User: The target is the YlxR domain-containing protein from Ferrimicrobium: MMARSRRVVVRMCVGCRQRRPTSQLIRLAWHEDDVRLGAKNGRGAWVCAGSPACVDEALKGGRLSKALRTAISPARLAGLKDSFGA

The starting antibody Fv, numbered sequentially along each chain, is: VH: QVQLQQSGPRLVRPSQTLSLTCAISGDSITFPLYAWSWIRQSPSRGLEWLGRTYFFRRAQDDYAVSVKSRITVNPDTSRNQFTLQLNSVTPEDTALYYCAREELLSFRSGRIIDYWGQGTLVTVSS VL: QSALTQPASVSGSPGQSITISCTGTSSDIGKYNSVSWYQQHPDKAPKVLLYEVNKRASGVSSRFSGSKSGNTASLTISGLQAEDQADYHCSSRASNKKQVFGGGTKLTVL

Predicted complex (target, then binder):
Amino acid sequence: MMARSRRVVVRMCVGCRQRRPTSQLIRLAWHEDDVRLGAKNGRGAWVCAGSPACVDEALKGGRLSKALRTAISPARLAGLKDSFGA
Amino acid sequence: QVQLQQSGPRLVRPSQTLSLTCAISGDSITFPLYAWSWIRQSPSRGLEWLGRTYFFRRAQDDYAVSVKSRITVNPDTSRNQFTLQLNSVTPEDTALYYCAREELLSFRSGRIIDYWGQGTLVTVSS
Amino acid sequence: QSALTQPASVSGSPGQSITISCTGTSSDIGKYNSVSWYQQHPDKAPKVLLYEVNKRASGVSSRFSGSKSGNTASLTISGLQAEDQADYHCSSRASNKKQVFGGGTKLTVL
């Protein structure tokens, strides 16, 4: 009777700043000189899965670079927008 | 362990629609990092990527130019499957068809096609 | 009409090293590090060997290595063994985000 539901891990989307279960988010990390998806190690940031608008917001004003503590070149930011943006 | 299990007809008549199904076990079609694709192989053309679907980003589904007017790839979350529909087939569509998982590893370097179905040899003939 | 050009066949003896080339254009090989290599034994599905030019997939022997120069990627197999006899396919994500494959190379171990 004391079976509890598993603890839901919640993180904030750097785009829309809403907290969501990690099953609804994509983790971005700086690793191997690139922005990596789903990486297990390193400093991470989260964005809503399936939300091009959240990706676009995360790419503005150095928000993603600040969250990952690394300078991300304009060419790489354009690639992120092209892969996930609106 | 991720496994992709294919099913569908092995003989299709010209002008009909080829329909194949790929069932996913050990993984969920709803995972946001993956695309699900179909690839075919023939002696004359080797491996040929046909297209991919995303559960979360259906607007970014994409298809090879050679088939894009005739092809649809559709996810089915209720059965954890995805399908290939290729319309108006001709004998040139005779091939060994594979379903596969594409994982996006980074935005710069591209993708890995890390799990493949067992293959279905489809003959298009009268 | 493969997008990437591979030799149709190569051969080698046990213990030798062999190299399989994969040539494309700037937009599919030269500009990005998106080349992958797949091994396919008879009547089996392809299995990924290398990705991102030179990274080995899990469980792949260090005898397999990859490199790229200009618009040409290379797969090198050192210490050739009988079980390496298979078809080898290169692939890349082109600049239009579509996947493309080479024509495949049959490796014969003599």

Advisor: Every structure and effect on binding here is a computed prediction, not a measurement.

User: Is heavy P32->D + heavy S106->Y predicted to be the better binder?

Advisor: No, it is predicted worse, so the start remains the reference. It adds an acid to CDR-H1 and an aromatic ring to CDR-H3, but neither antibody is placed reliably enough for contacts to explain why.

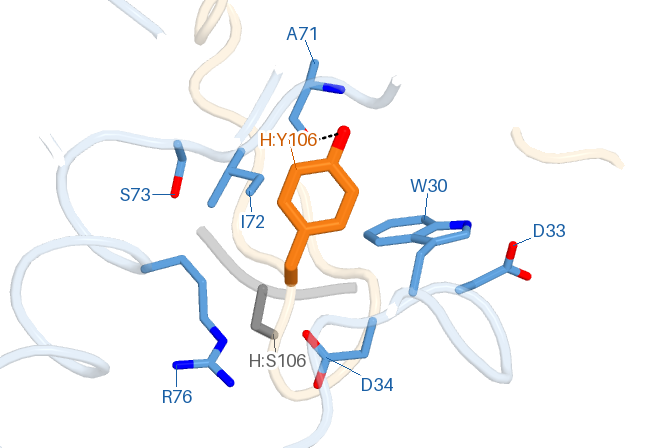
Heavy S106->Y near target W30, D34 and R76, with the old binder overlaid on the new pose (old side chain gray, new orange, target blue). Dashes in these pictures mark polar contacts in a single prediction; the text goes by what most predictions agree on, which may be fewer bonds.

User: Does heavy R57->Q + heavy S106->H + light E52->T make the association less stable?

Advisor: Yes, it is predicted less stable. Two charges go and a serine becomes bulkier, but the binding position stays uncertain, leaving no contacts to compare.

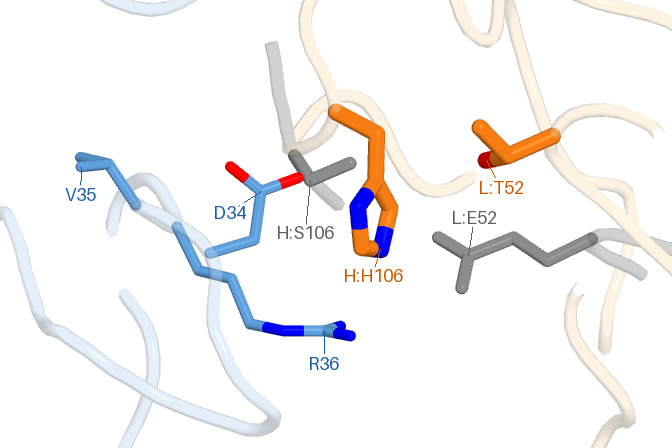
Heavy S106->H + light E52->T with target D34, V35 and R36.

User: Does heavy A59->G + light Y32->F + light K97->G strengthen or weaken the complex?

Advisor: It greatly strengthens the predicted complex and becomes the reference. The antibody now takes a defined position, yet none of the new residues touches the target consistently. Trimming side chains and adding glycines may let the loops settle differently, though no single mutation can be credited.

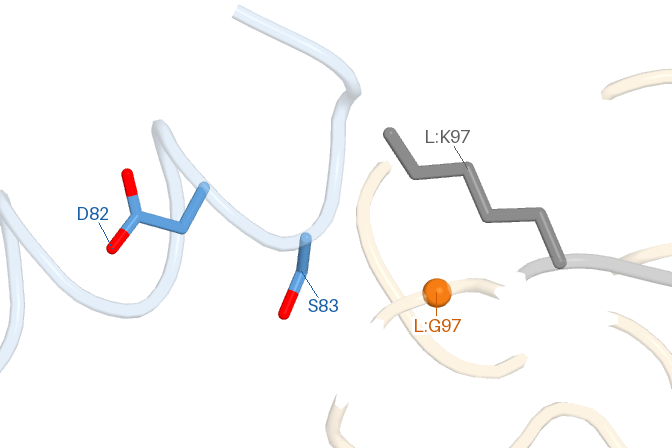
Light K97->G with target D82 and S83.

User: Is heavy L33->P + heavy L105->R + heavy S109->T worth pursuing?

Advisor: No, it is expected to bind far worse. In the reference, heavy L33 rests against target I26 and L37, while the backbones of heavy L105 and S109 hydrogen-bond to target L37 and D34 respectively. The mutant has no reliable placement, perhaps because proline and arginine suit this hydrophobic patch poorly.

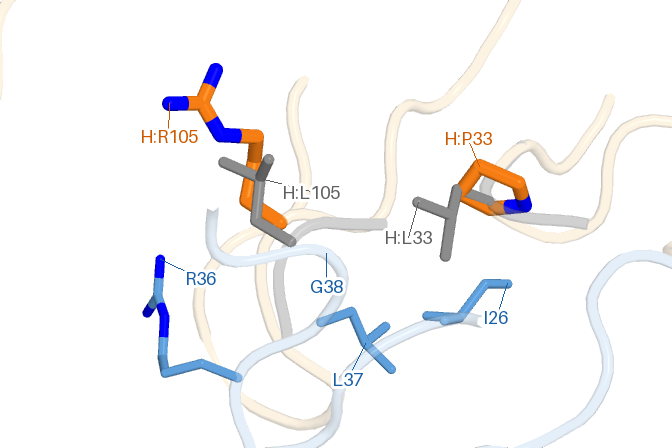
Heavy L33->P + heavy L105->R overlaid on the reference pose, with target I26, R36 and L37.

User: Is heavy F55->P + heavy R108->E predicted to bind better?

Advisor: Yes, it is predicted better, and both mutations enter the reference. Heavy E108 keeps the backbone hydrogen bond to target D34 and gains a salt bridge to target R76, which may outweigh sitting near the acidic D34. Heavy P55 gives up the contact with target G50, heavy F56 leaves target V55 and F84, and heavy R57 gains a hydrogen bond to target G85. Either mutation could be responsible.

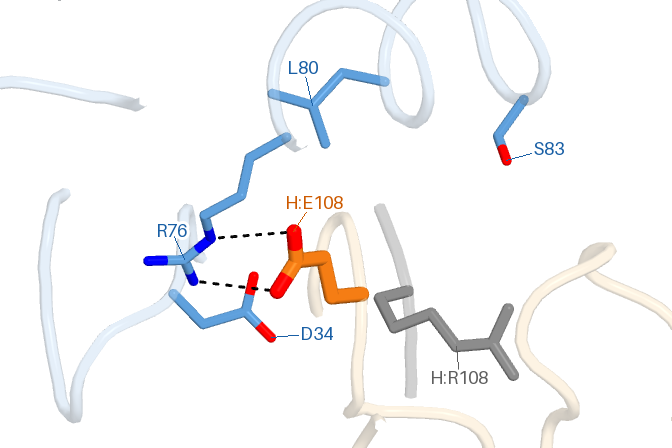
Heavy R108->E with target D34, R76 and S83.

User: Does heavy R57->M + heavy F107->V + heavy E108->K destabilize the association?

Advisor: Yes, modelled stability falls sharply. Methionine loses the arginine's hydrogen bonds to the target backbone at D82, S83 and G85. Valine no longer reaches target L28, L37 or F84. Lysine pairs with target D33 but puts a positive charge beside target R76. Any of these could contribute.

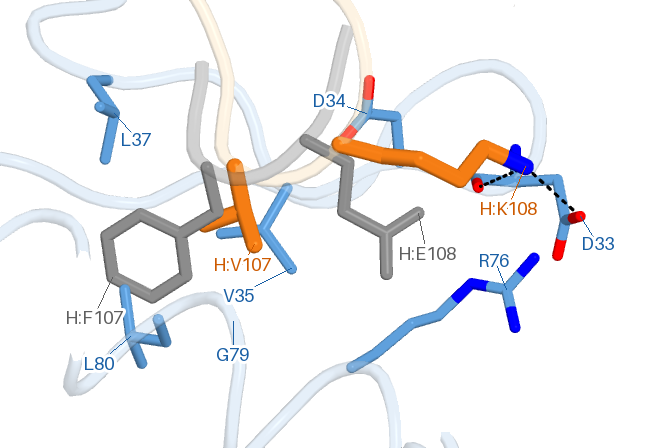
Heavy F107->V + heavy E108->K with target D33, V35, R76 and L80.

User: Does heavy R111->E strengthen or weaken the complex?

Advisor: It greatly weakens the predicted complex. The arginine only grazes target F84, yet reversing its charge leaves no dependable binding position. That slight contact doesn't explain the loss; loop shape or local charge may matter.

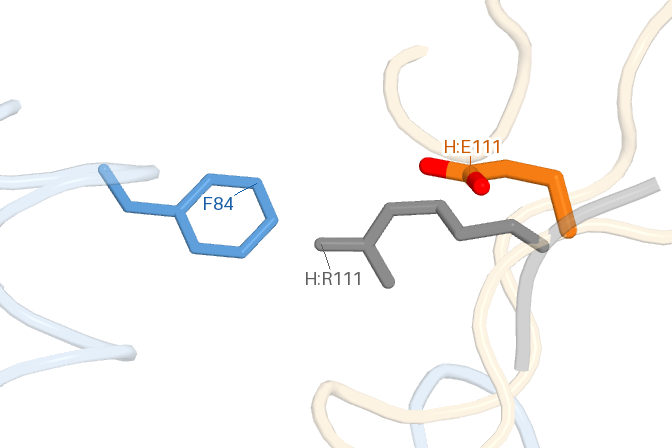
Heavy R111->E with target F84.

User: Is heavy Y54->V worth pursuing for binding?

Advisor: No, predicted binding is far worse. The tyrosine only brushes target S83, but with valine the placement becomes uncertain. The ring may support CDR-H2 or a neighboring loop.

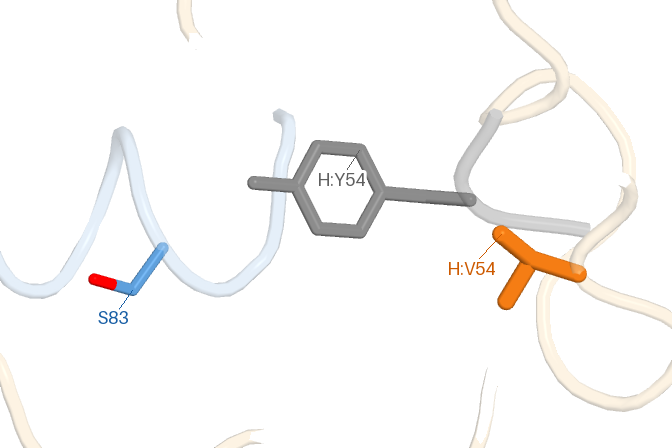
Heavy Y54->V with target S83.

User: Is heavy R57->I predicted to be the better binder?

Advisor: Yes, it is predicted better and becomes the reference. Isoleucine stays against target F84 while giving up target P52 and the arginine's hydrogen bonds, and heavy F56 loosens from target G50 and P52. In exchange, heavy R58 meets target F84, heavy F107 forms a backbone hydrogen bond with it, and light R93 bonds to the backbone of target A86. A compact hydrophobic side chain may let the target's C-terminal end seat better.

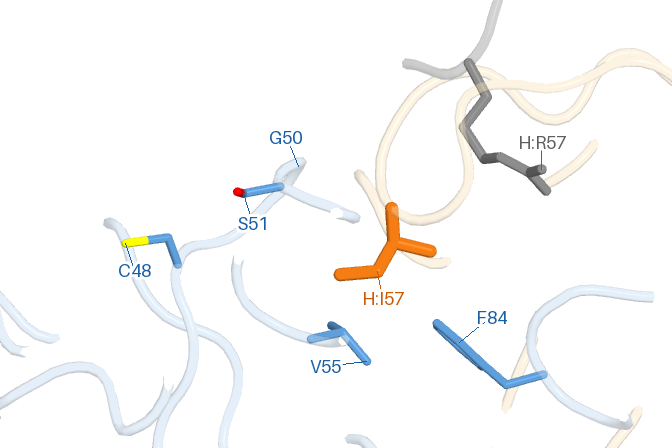
Heavy R57->I with target G50, V55 and F84, the old binder overlaid on the new pose.

User: Does heavy R111->V make the association less stable?

Advisor: Yes, it is predicted far less stable. The arginine only skims target S83 and F84, yet a neutral replacement unsettles the pose just as glutamate does. This suggests that losing arginine is itself the problem.

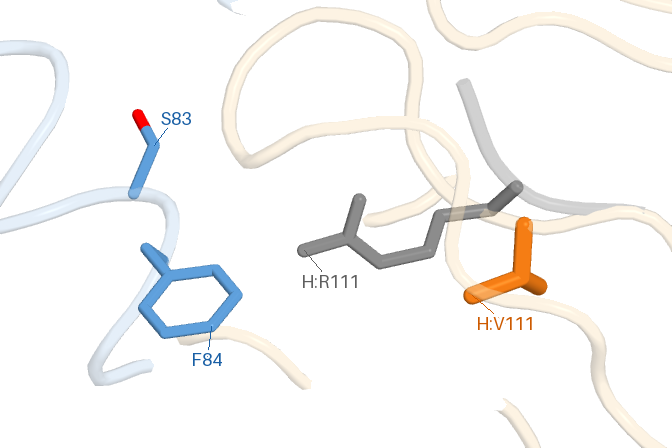
Heavy R111->V overlaid on the reference pose, with target S83 and F84.

User: Does heavy R58->K + heavy F107->R + light N96->L strengthen or weaken the complex?

Advisor: It weakens the modelled complex severely, leaving no clear pose. Heavy F107 sits among target V35, L37, L59, L80 and F84, a hydrophobic pocket likely to resist a charge. Heavy R58, against target F84 and G85, and light N96, at the edge of target A86, may also matter.

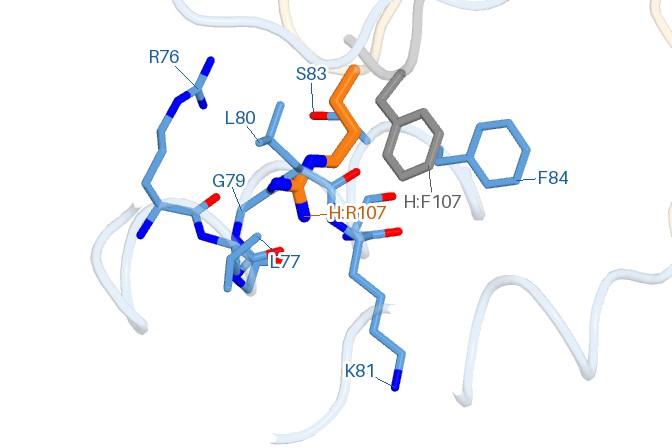
Heavy F107->R overlaid on the reference pose, with target R76, L80 and F84.

User: Is heavy I57->R + heavy F107->L + heavy E108->K worth pursuing?

Advisor: No, it is expected to bind far worse. Leucine keeps target V35, L37 and L80 but loses L59 and F84, and the restored arginine hardly reaches target F84. Lysine again trades the salt bridge with target R76 for one with D33, which apparently cannot offset the combined losses.

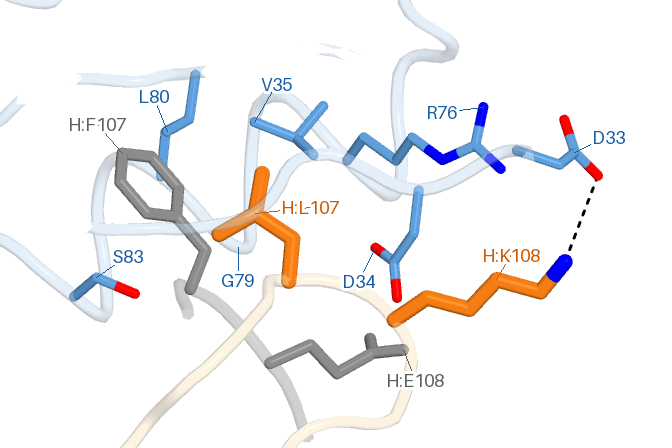
Heavy F107->L + heavy E108->K with target D33, V35, R76 and L80.

User: Is heavy G59->L + heavy L105->I + heavy S109->K predicted to bind better?

Advisor: No, it is predicted far worse, with no settled placement. Heavy L105 and S109 bond through their backbones to target L37 and D34, and the new side chains may distort that geometry. Heavy G59 has no lasting target contact, but its loop may need glycine's flexibility.

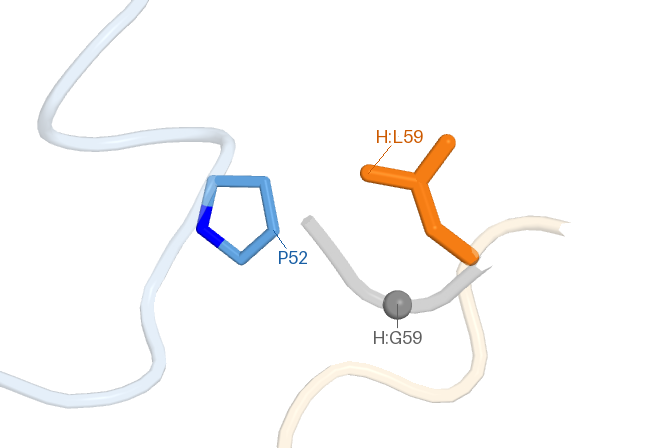
Heavy G59->L overlaid on the reference pose, with target P52.

User: Does heavy F56->S + heavy E108->D + light F32->T destabilize the association?

Advisor: Yes, predicted stability drops greatly. The shorter aspartate keeps the salt bridge to target R76, but loses the hydrogen bond to target S83 and lies near the acidic target D34. Both phenylalanines touch the target only lightly, so any cost of removing them may be indirect.

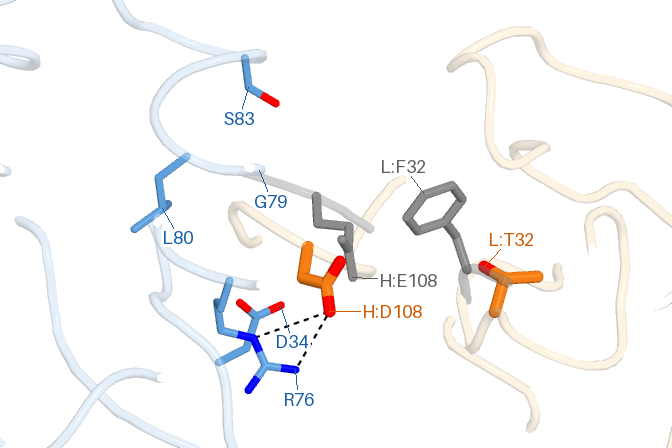
Heavy E108->D + light F32->T with target D34, R76 and S83.

User: Does heavy S109->Y + heavy R111->E + light K55->H strengthen or weaken the complex?

Advisor: It greatly weakens the predicted complex and leaves the pose unresolved. Heavy R111->E is already damaging alone and may suffice. The mutant also replaces the lysine that pairs with target E32 and adds bulk where heavy S109 bonds to target D34.

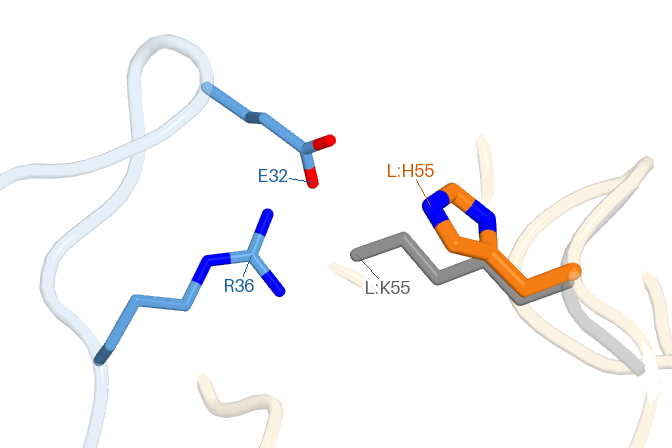
Light K55->H overlaid on the reference pose, with target E32 and R36.

User: Is heavy R58->L + heavy S106->W + heavy E108->Y worth pursuing?

Advisor: No, computed binding is far worse, without a trustworthy pose. Tryptophan may crowd the serine's place against target D34 and R36, tyrosine cannot form the salt bridge to target R76, and leucine replaces an arginine lying against target F84 and G85.

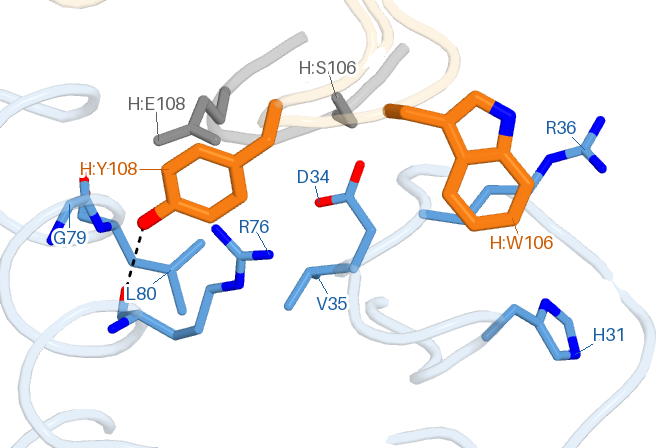
Heavy S106->W + heavy E108->Y with target D34, R36 and R76.

User: Which design is best overall, and what does this target want?

Advisor: The best, predicted to bind far better than the start, carries heavy F55->P + heavy R57->I + heavy A59->G + heavy R108->E + light Y32->F + light K97->G: VH: QVQLQQSGPRLVRPSQTLSLTCAISGDSITFPLYAWSWIRQSPSRGLEWLGRTYPFIRGQDDYAVSVKSRITVNPDTSRNQFTLQLNSVTPEDTALYYCAREELLSFESGRIIDYWGQGTLVTVSS VL: QSALTQPASVSGSPGQSITISCTGTSSDIGKFNSVSWYQQHPDKAPKVLLYEVNKRASGVSSRFSGSKSGNTASLTISGLQAEDQADYHCSSRASNGKQVFGGGTKLTVL

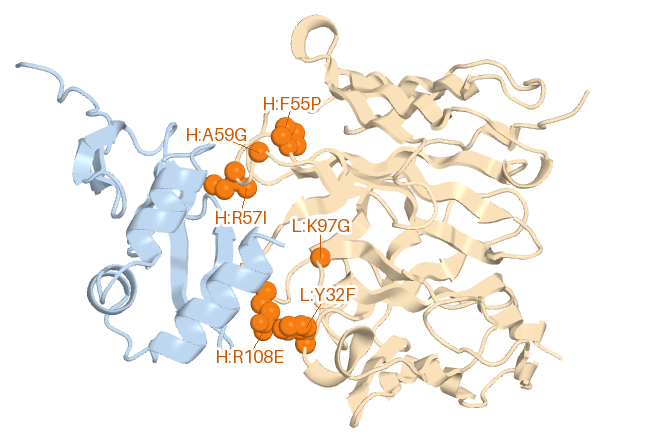
The final complex, with the target pale blue, the binder pale orange and side chains that differ from the start as orange spheres.

The predictions favor a CDR-H3 whose backbone, from heavy L105 to S109, hydrogen-bonds along the target strand from D34 to L37. Within it, they favor a small polar residue at heavy 106, phenylalanine at heavy 107 for the hydrophobic pocket, and glutamate at heavy 108 for target R76 and S83. Around it, heavy P32 and L33 cover target I26, heavy I57 and R58 hold target F84, and light R93 bonds to the target's C-terminal backbone. Light E52 and K55 pair with target R36 and E32 respectively, though each also lies near a like charge.

Single mutations support isoleucine at heavy 57 and keeping heavy Y54 and R111 despite their faint contacts. Less certainly, because the mutations come in groups, the predictions disfavor a smaller or charged residue at heavy 107, a positive charge at heavy 108, and extra bulk at heavy 59, 106 or 109.